# Point mutations in a nanobody against CheD

The target was the bacterial probable chemoreceptor glutamine deamidase CheD.

Target sequence: MNRIVIGVADLKISSNIEDMLITYALGSCIAVAVYDPVVKVGGLLHFMLPDSKLDLNKAKAAPAMFADTGIPLLFKSCYRLGAKKRRMIVKVAGGASSTDNSNYFRVGQKNITALRKIFWKNNVLIDGEDTGGGHNRTVSLDIFSGKVVVKNSSGVWKEL

Starting nanobody, numbered sequentially along the chain: QVQLVESGGGLVQAGGSLRLSCAASGAAVRNLNMTWFRQAPGKEREFVAAVRRNGGSTTYLPSVKGRFTISRDNAKNTVYLQMSSLKPEDTAVYYCGGGYSYNPIRPSDIDYWGQGTQVTVSS

Backbone model:
Amino acid sequence: MNRIVIGVADLKISSNIEDMLITYALGSCIAVAVYDPVVKVGGLLHFMLPDSKLDLNKAKAAPAMFADTGIPLLFKSCYRLGAKKRRMIVKVAGGASSTDNSNYFRVGQKNITALRKIFWKNNVLIDGEDTGGGHNRTVSLDIFSGKVVVKNSSGVWKEL
Amino acid sequence: QVQLVESGGGLVQAGGSLRLSCAASGAAVRNLNMTWFRQAPGKEREFVAAVRRNGGSTTYLPSVKGRFTISRDNAKNTVYLQMSSLKPEDTAVYYCGGGYSYNPIRPSDIDYWGQGTQVTVSS
Repeated sequence: MNRIVIGVADLKISSNIEDMLITYALGSCIAVAVYDPVVKVGGLLHFMLPDSKLDLNKAKAAPAMFADTGIPLLFKSCYRLGAKKRRMIVKVAGGASSTDNSNYFRVGQKNITALRKIFWKNNVLIDGEDTGGGHNRTVSLDIFSGKVVVKNSSGVWKEL
Repeated sequence: QVQLVESGGGLVQAGGSLRLSCAASGAAVRNLNMTWFRQAPGKEREFVAAVRRNGGSTTYLPSVKGRFTISRDNAKNTVYLQMSSLKPEDTAVYYCGGGYSYNPIRPSDIDYWGQGTQVTVSS
């Protein structure tokens, strides 16, 4: 099993059934895991901010940083490997509030709102969700099975 | 190749109960929206019940709601339709369907079909 680490403001896709995609330390950030079980193509996105209008230059250089640029890129990248939108299983986690910058907006909640709006507007069902609260999360996607596991900061694991 | 095989049909008296099974191979039911349809003689195939892959949310034809229960056993790769308080109007061939469509209530939304099992409800 190959562990492929996704950093902040990044995404990775895989069609290799030996791969596990994993991303760590989700505070106010969101992990979006997508999987087509027919072709066994999966992707994992770690985005930080809800809207590319917050910094257009960063959105151009690092589109995975934002929900509105990162989520379409994640899906398009999976399509290039043969995934189909109607088959995509979508699971999301993150958006904690206690790790937000206390001087500004609640980034975690804004990320959750942006995420839901984007998927609603595109008729994409969120198949599993572990968002909000005040704890950090680690998220993994196993390419063989499509299993998404969330580990919270206390070490408790659950499958979405 | 995905196969769906229905079983559990038969003859039952009105007011009785019957449990249909749909065993899948070639695909995991946990990744599918699973649906039951039925077809009475001379009628079009009619949606009965669906269970979605997203934690098992269910939808029912109004005339069967409260009498029929769809469920899924991912370990056995099987979907069930528990039918109770059966009426002669429930007489039909029951088909198991599976697919990926968001709202699988029309036959065109179904990617995989079973061969059907006959349910006959006598008065």

All structures and binding outcomes here were predicted by computer, and none was measured.

## N54S

The CDR2 mutation N54S was computed to be favorable. Like asparagine, serine lay against CheD D127, while nanobody N31 gained a hydrogen bond to the backbone of CheD S145. The smaller side chain may have let the loops settle more closely. This mutant became the parent for the next mutations.

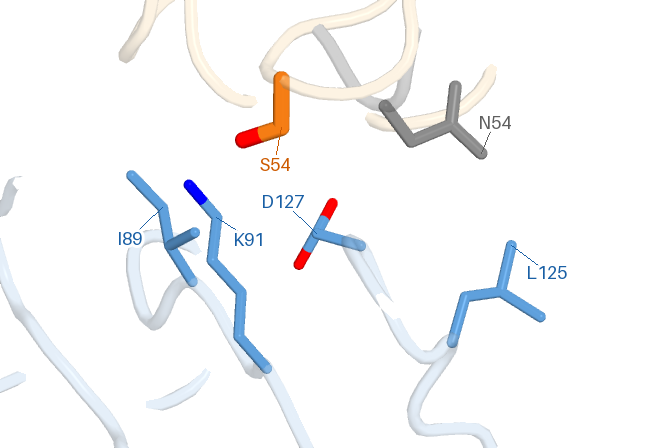
N54S with CheD I89, K91, L125 and D127, showing the old side chain in gray, the new one in orange and target residues in blue. Each close-up shows one of several predicted models, with close polar atoms joined by dashes; a bond that most other predictions lack is treated as absent in the text.

## R30L

With R30L in CDR1, the nanobody was predicted to bind more weakly than the parent. Arginine had formed a salt bridge with CheD E159, whereas uncharged leucine only grazed K91, E159 and L160. The hydrogen bond from nanobody N31 to CheD S145 also disappeared.

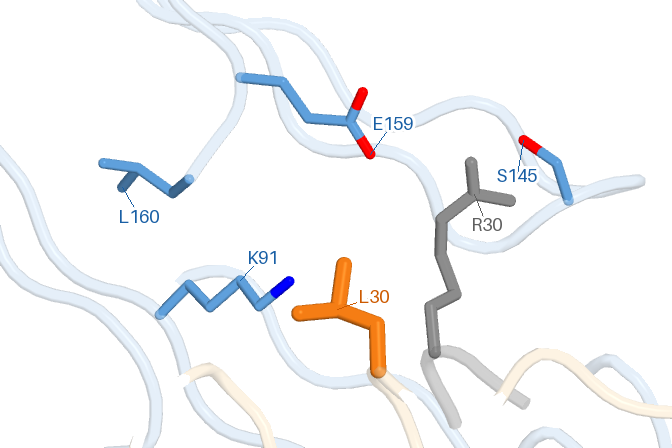
R30L with CheD K91, S145, E159 and L160.

## Y100T

Y100T, in CDR3, was predicted to be severely damaging. The tyrosine had rested against CheD V38, R86 and R87, and the mutant could not be placed reliably on the target. Threonine was probably too short to cover that surface.

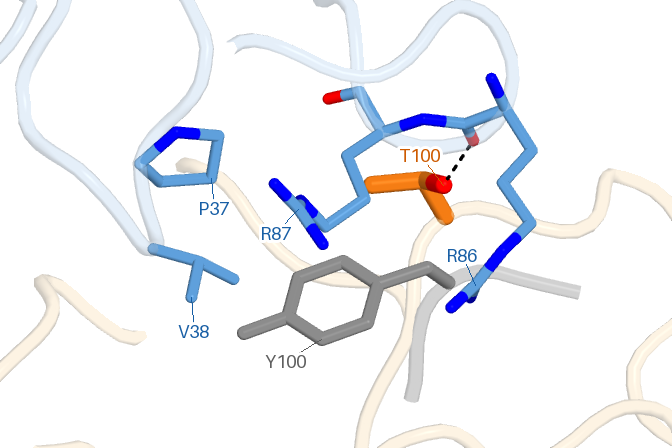
Y100T with CheD P37, V38, R86 and R87.

## R52N

The CDR2 substitution R52N was computed to be unfavorable. Arginine had only brushed CheD L125, and asparagine made no lasting contact. Nanobody N31 again lost its bond to CheD S145, suggesting that the arginine helped indirectly, perhaps by positioning the loops.

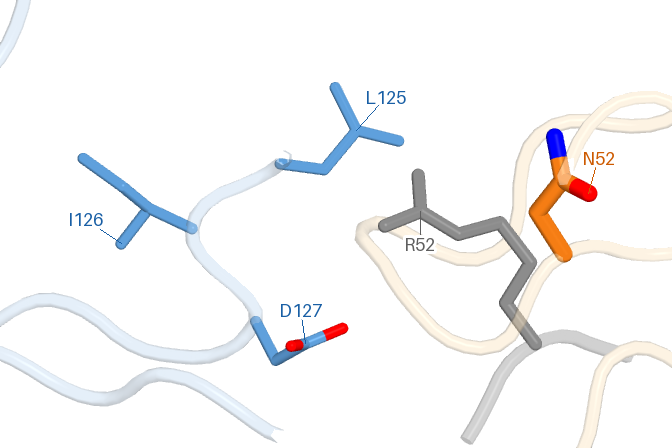
R52N with CheD L125, I126 and D127.

## S101G

The CDR3 mutant S101G was predicted to bind more tightly. Position 101 stayed at the fringe of CheD R86, but its neighbors gained contacts: nanobody Y100 reached CheD P37, and nanobody Y102 met CheD V124 and hydrogen-bonded to the L125 backbone. Glycine permits backbone angles that other residues disfavor, which may have helped seat both rings. The parent now carried N54S and S101G.

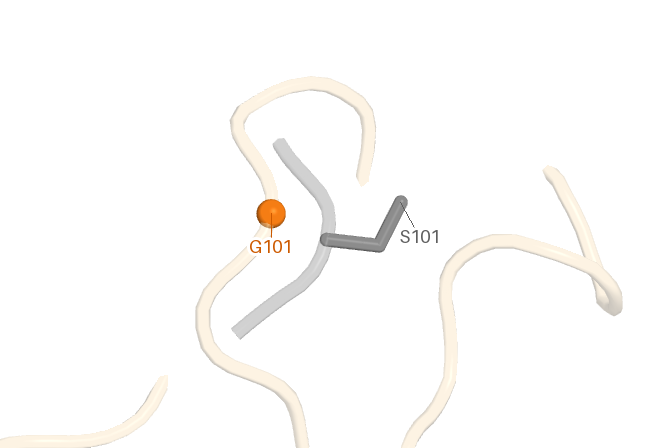
S101G, with no CheD residue near enough to be drawn.

## Y100I

Y100I was computed to be strongly unfavorable. The parent's ring had lain against CheD P37, V38 and R87, but the isoleucine mutant had no dependable binding orientation. Hydrophobicity alone apparently could not replace a flat aromatic face.

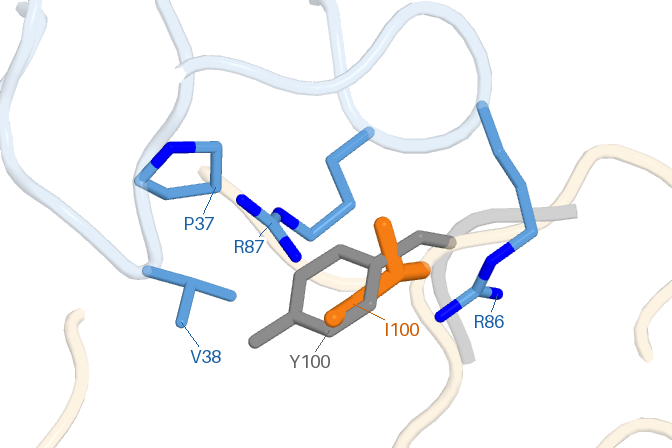
Y100I with CheD P37, V38, R86 and R87.

## Y100G

The Y100G mutant was predicted to bind far more weakly. Glycine left no side chain to meet CheD P37, V38 and R87, and the arrangement of the complex became uncertain. Any added flexibility seemed a poor exchange for the ring.

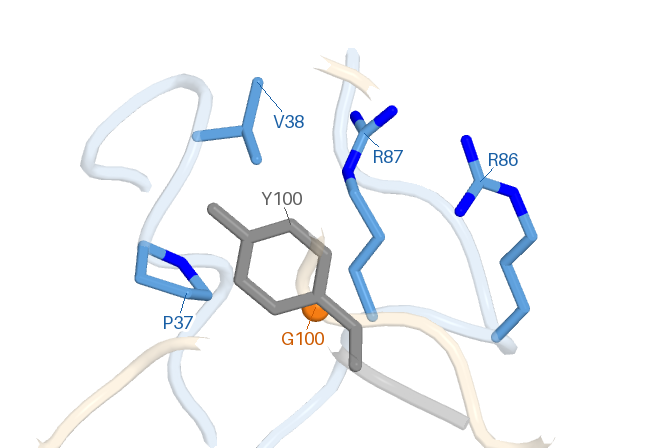
Y100G with CheD P37, V38, R86 and R87.

## S54D

In CDR2, S54D was predicted to be highly damaging. The parent's serine touched CheD D127 and hydrogen-bonded to K91. Aspartate would bring a negative charge beside that of D127, so repulsion was a plausible cause, although the mutant's placement was too uncertain to show it.

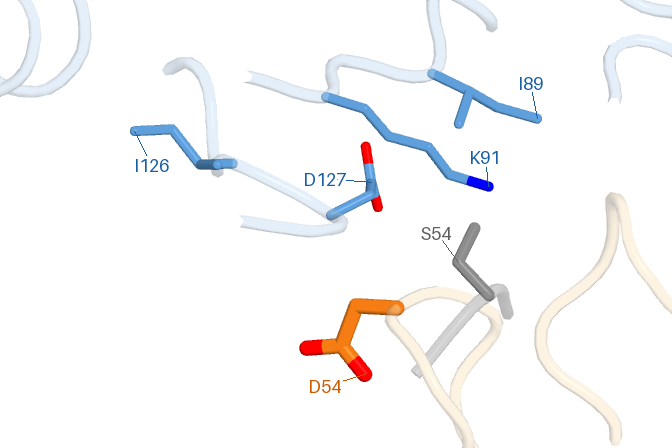
S54D laid onto the parent's pose, with CheD I89, K91, I126 and D127.

## Y102D

Y102D, in CDR3, was computed to be unfavorable. Tyrosine had covered CheD V124 and L125 and hydrogen-bonded to the L125 backbone, whereas aspartate merely skimmed N123. A short, charged side chain was presumably ill suited to this nonpolar stretch of loop.

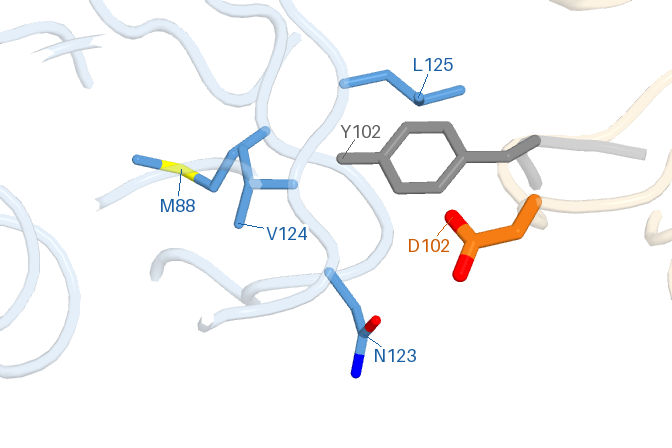
Y102D with CheD M88, N123, V124 and L125.

## D111S

With D111S in CDR3, the nanobody was predicted to bind much more weakly. A salt bridge to R86, on a CheD helix, gave way to a glancing contact. Serine is polar but neutral, so the size of the loss pointed to charge pairing as the important feature.

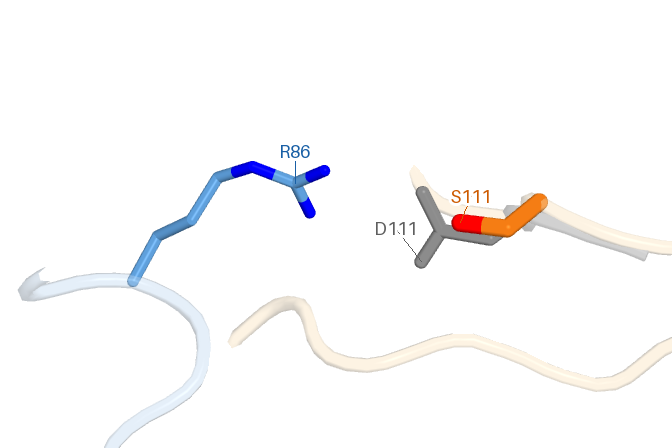
D111S with CheD R86.

## Y100F

Y100F was predicted to be damaging. Phenylalanine kept the contacts with CheD P37, V38 and R87 and also met R86, but nanobody R53 lost its packing against CheD D127. The setback was smaller than with the nonaromatic replacements, suggesting that the ring did much of the work. The hydroxyl appeared to matter too, though no hydrogen bond explained why.

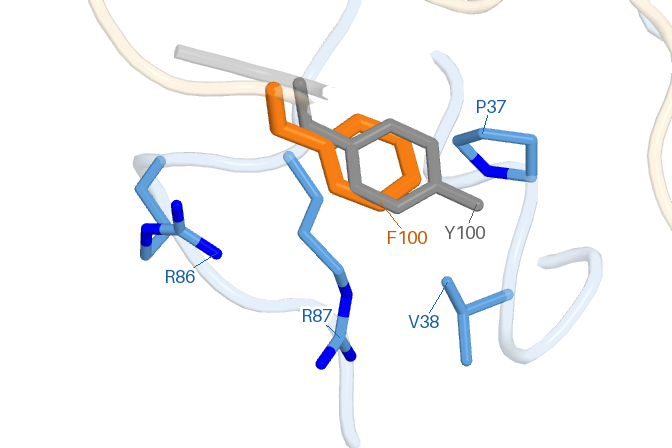
Y100F with CheD P37, V38, R86 and R87.

## N31S

The CDR1 mutation N31S was computed to be very unfavorable. Asparagine had fitted against CheD P37 and I89 while bonding to the S145 backbone, and without it no trustworthy placement emerged. Serine can also form hydrogen bonds, but probably lacked the reach to serve both roles.

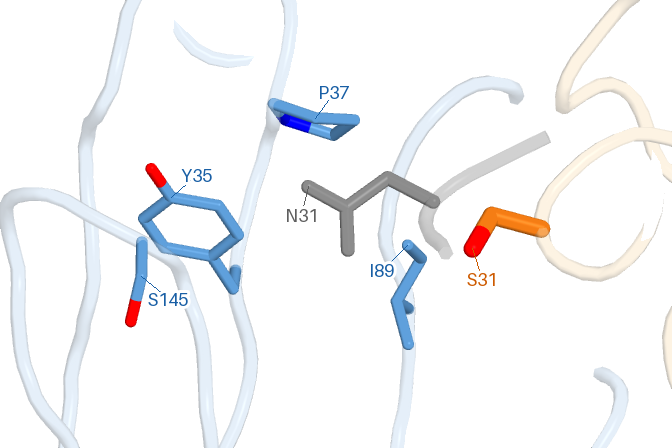
N31S with CheD Y35, P37, I89 and S145.

## G101A

The G101A mutant was predicted to bind more weakly. Contact with CheD R86 remained marginal, but nanobody Y102 lost its hold on CheD V124 and its bond to the L125 backbone. Both had also been absent with serine at position 101, supporting the idea that even a small side chain constrained the loop.

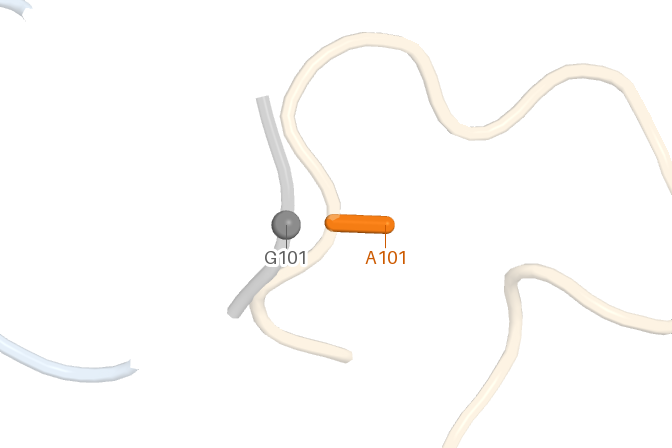
G101A, with no CheD residue near enough to be drawn.

## D109E

D109E, in CDR3, was predicted to be advantageous. Both acids made only faint contact with CheD R86, so the contacts did not explain the gain. The longer glutamate may have positioned its charge better. D109E joined N54S and S101G in the parent.

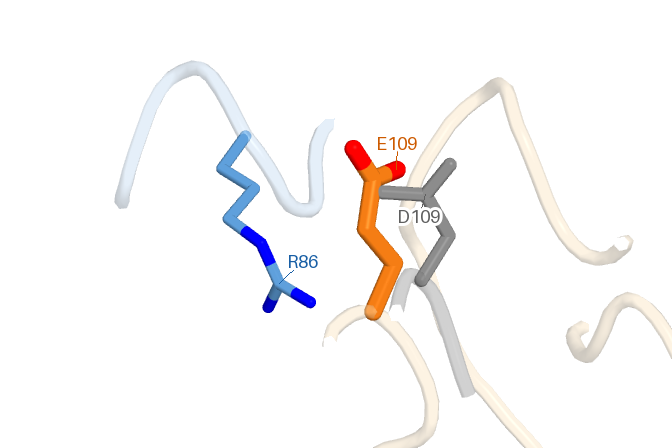
D109E with CheD R86.

## I105T

The CDR3 mutation I105T was computed to be unfavorable. Neither residue consistently touched the target, yet nanobody N31 lost its hydrogen bond to CheD S145. The more hydrophobic isoleucine may have supported the shape of the binding loops.

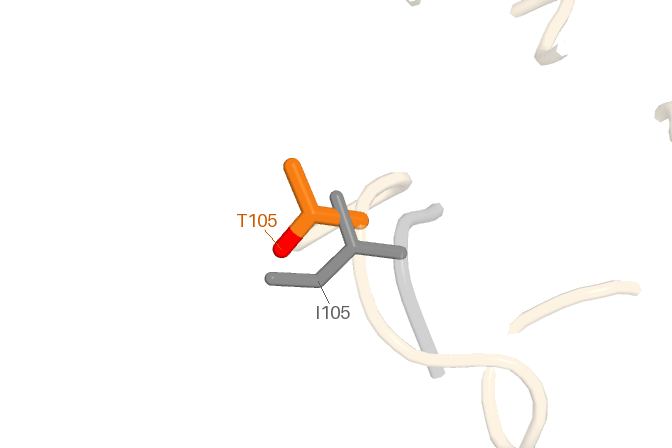
I105T, with no CheD residue near enough to be drawn.

## G99L

G99L, also in CDR3, was predicted to be tolerated, with binding essentially unchanged. Neither residue engaged CheD steadily. Nanobody S54 gained a hydrogen bond to the CheD D127 backbone while nanobody R53 lost one to the CheD M88 backbone, changes that may have offset each other. The mutation was not carried forward.

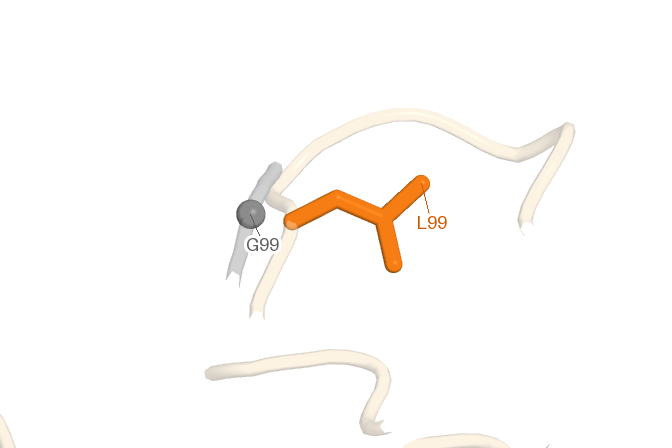
G99L, with no CheD residue near enough to be drawn.

## N33H

The CDR1 mutant N33H was predicted to bind more weakly. Asparagine had made no persistent contact with the target, and the bulkier histidine just reached CheD D127. These contacts offered no clear reason for the loss.

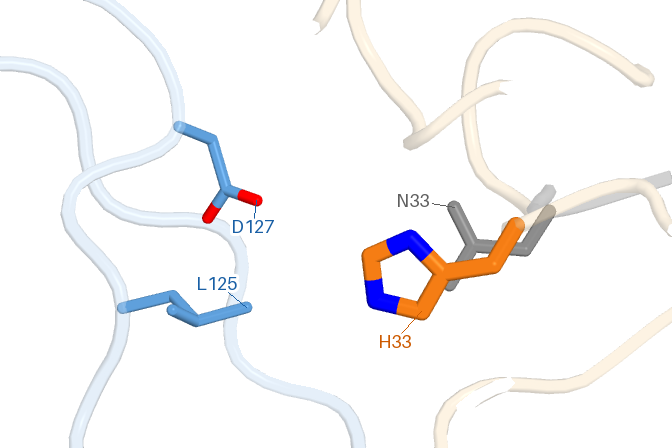
N33H with CheD L125 and D127.

## The combination of N54S, S101G and D109E

The best design carried N54S, S101G and D109E. It was predicted to bind far more tightly than the starting nanobody, with moderate confidence in the modelled interface.

Final sequence: QVQLVESGGGLVQAGGSLRLSCAASGAAVRNLNMTWFRQAPGKEREFVAAVRRSGGSTTYLPSVKGRFTISRDNAKNTVYLQMSSLKPEDTAVYYCGGGYGYNPIRPSEIDYWGQGTQVTVSS

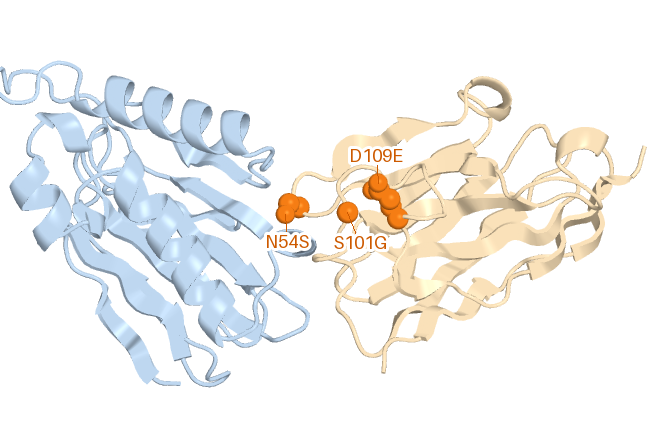
The final complex, with CheD in pale blue, the nanobody in pale orange and the side chains introduced by N54S, S101G and D109E as orange spheres.

The predictions favored a CDR3 with two tyrosines separated by glycine. Nanobody Y100 covered CheD P37, V38 and R87, while nanobody Y102 engaged CheD V124 and L125. The glycine appeared to act by letting its neighbors fit.

Around these rings, the models favored complementary charges: nanobody D111 opposite CheD R86, and nanobody R30 opposite CheD E159, despite the target's nearby K147. Nanobody R53 also formed a salt bridge, with CheD D127, but was never mutated. Among the binder's other polar positions, the preferences were asparagine at 31 to reach the CheD S145 backbone, a small neutral serine at 54, and glutamate over aspartate at 109.

The predictions argued most strongly against giving the binder a nonaromatic residue at 100, an acid at 54, or serine at 31 or 111. They also disfavored phenylalanine at 100, a side chain at 101, aspartate at 102 and leucine at 30. Nanobody N33, R52 and I105 had little or no contact with CheD, yet the replacement tried at each was computed to be unfavorable, so sparse contact did not mean that a position was free to change.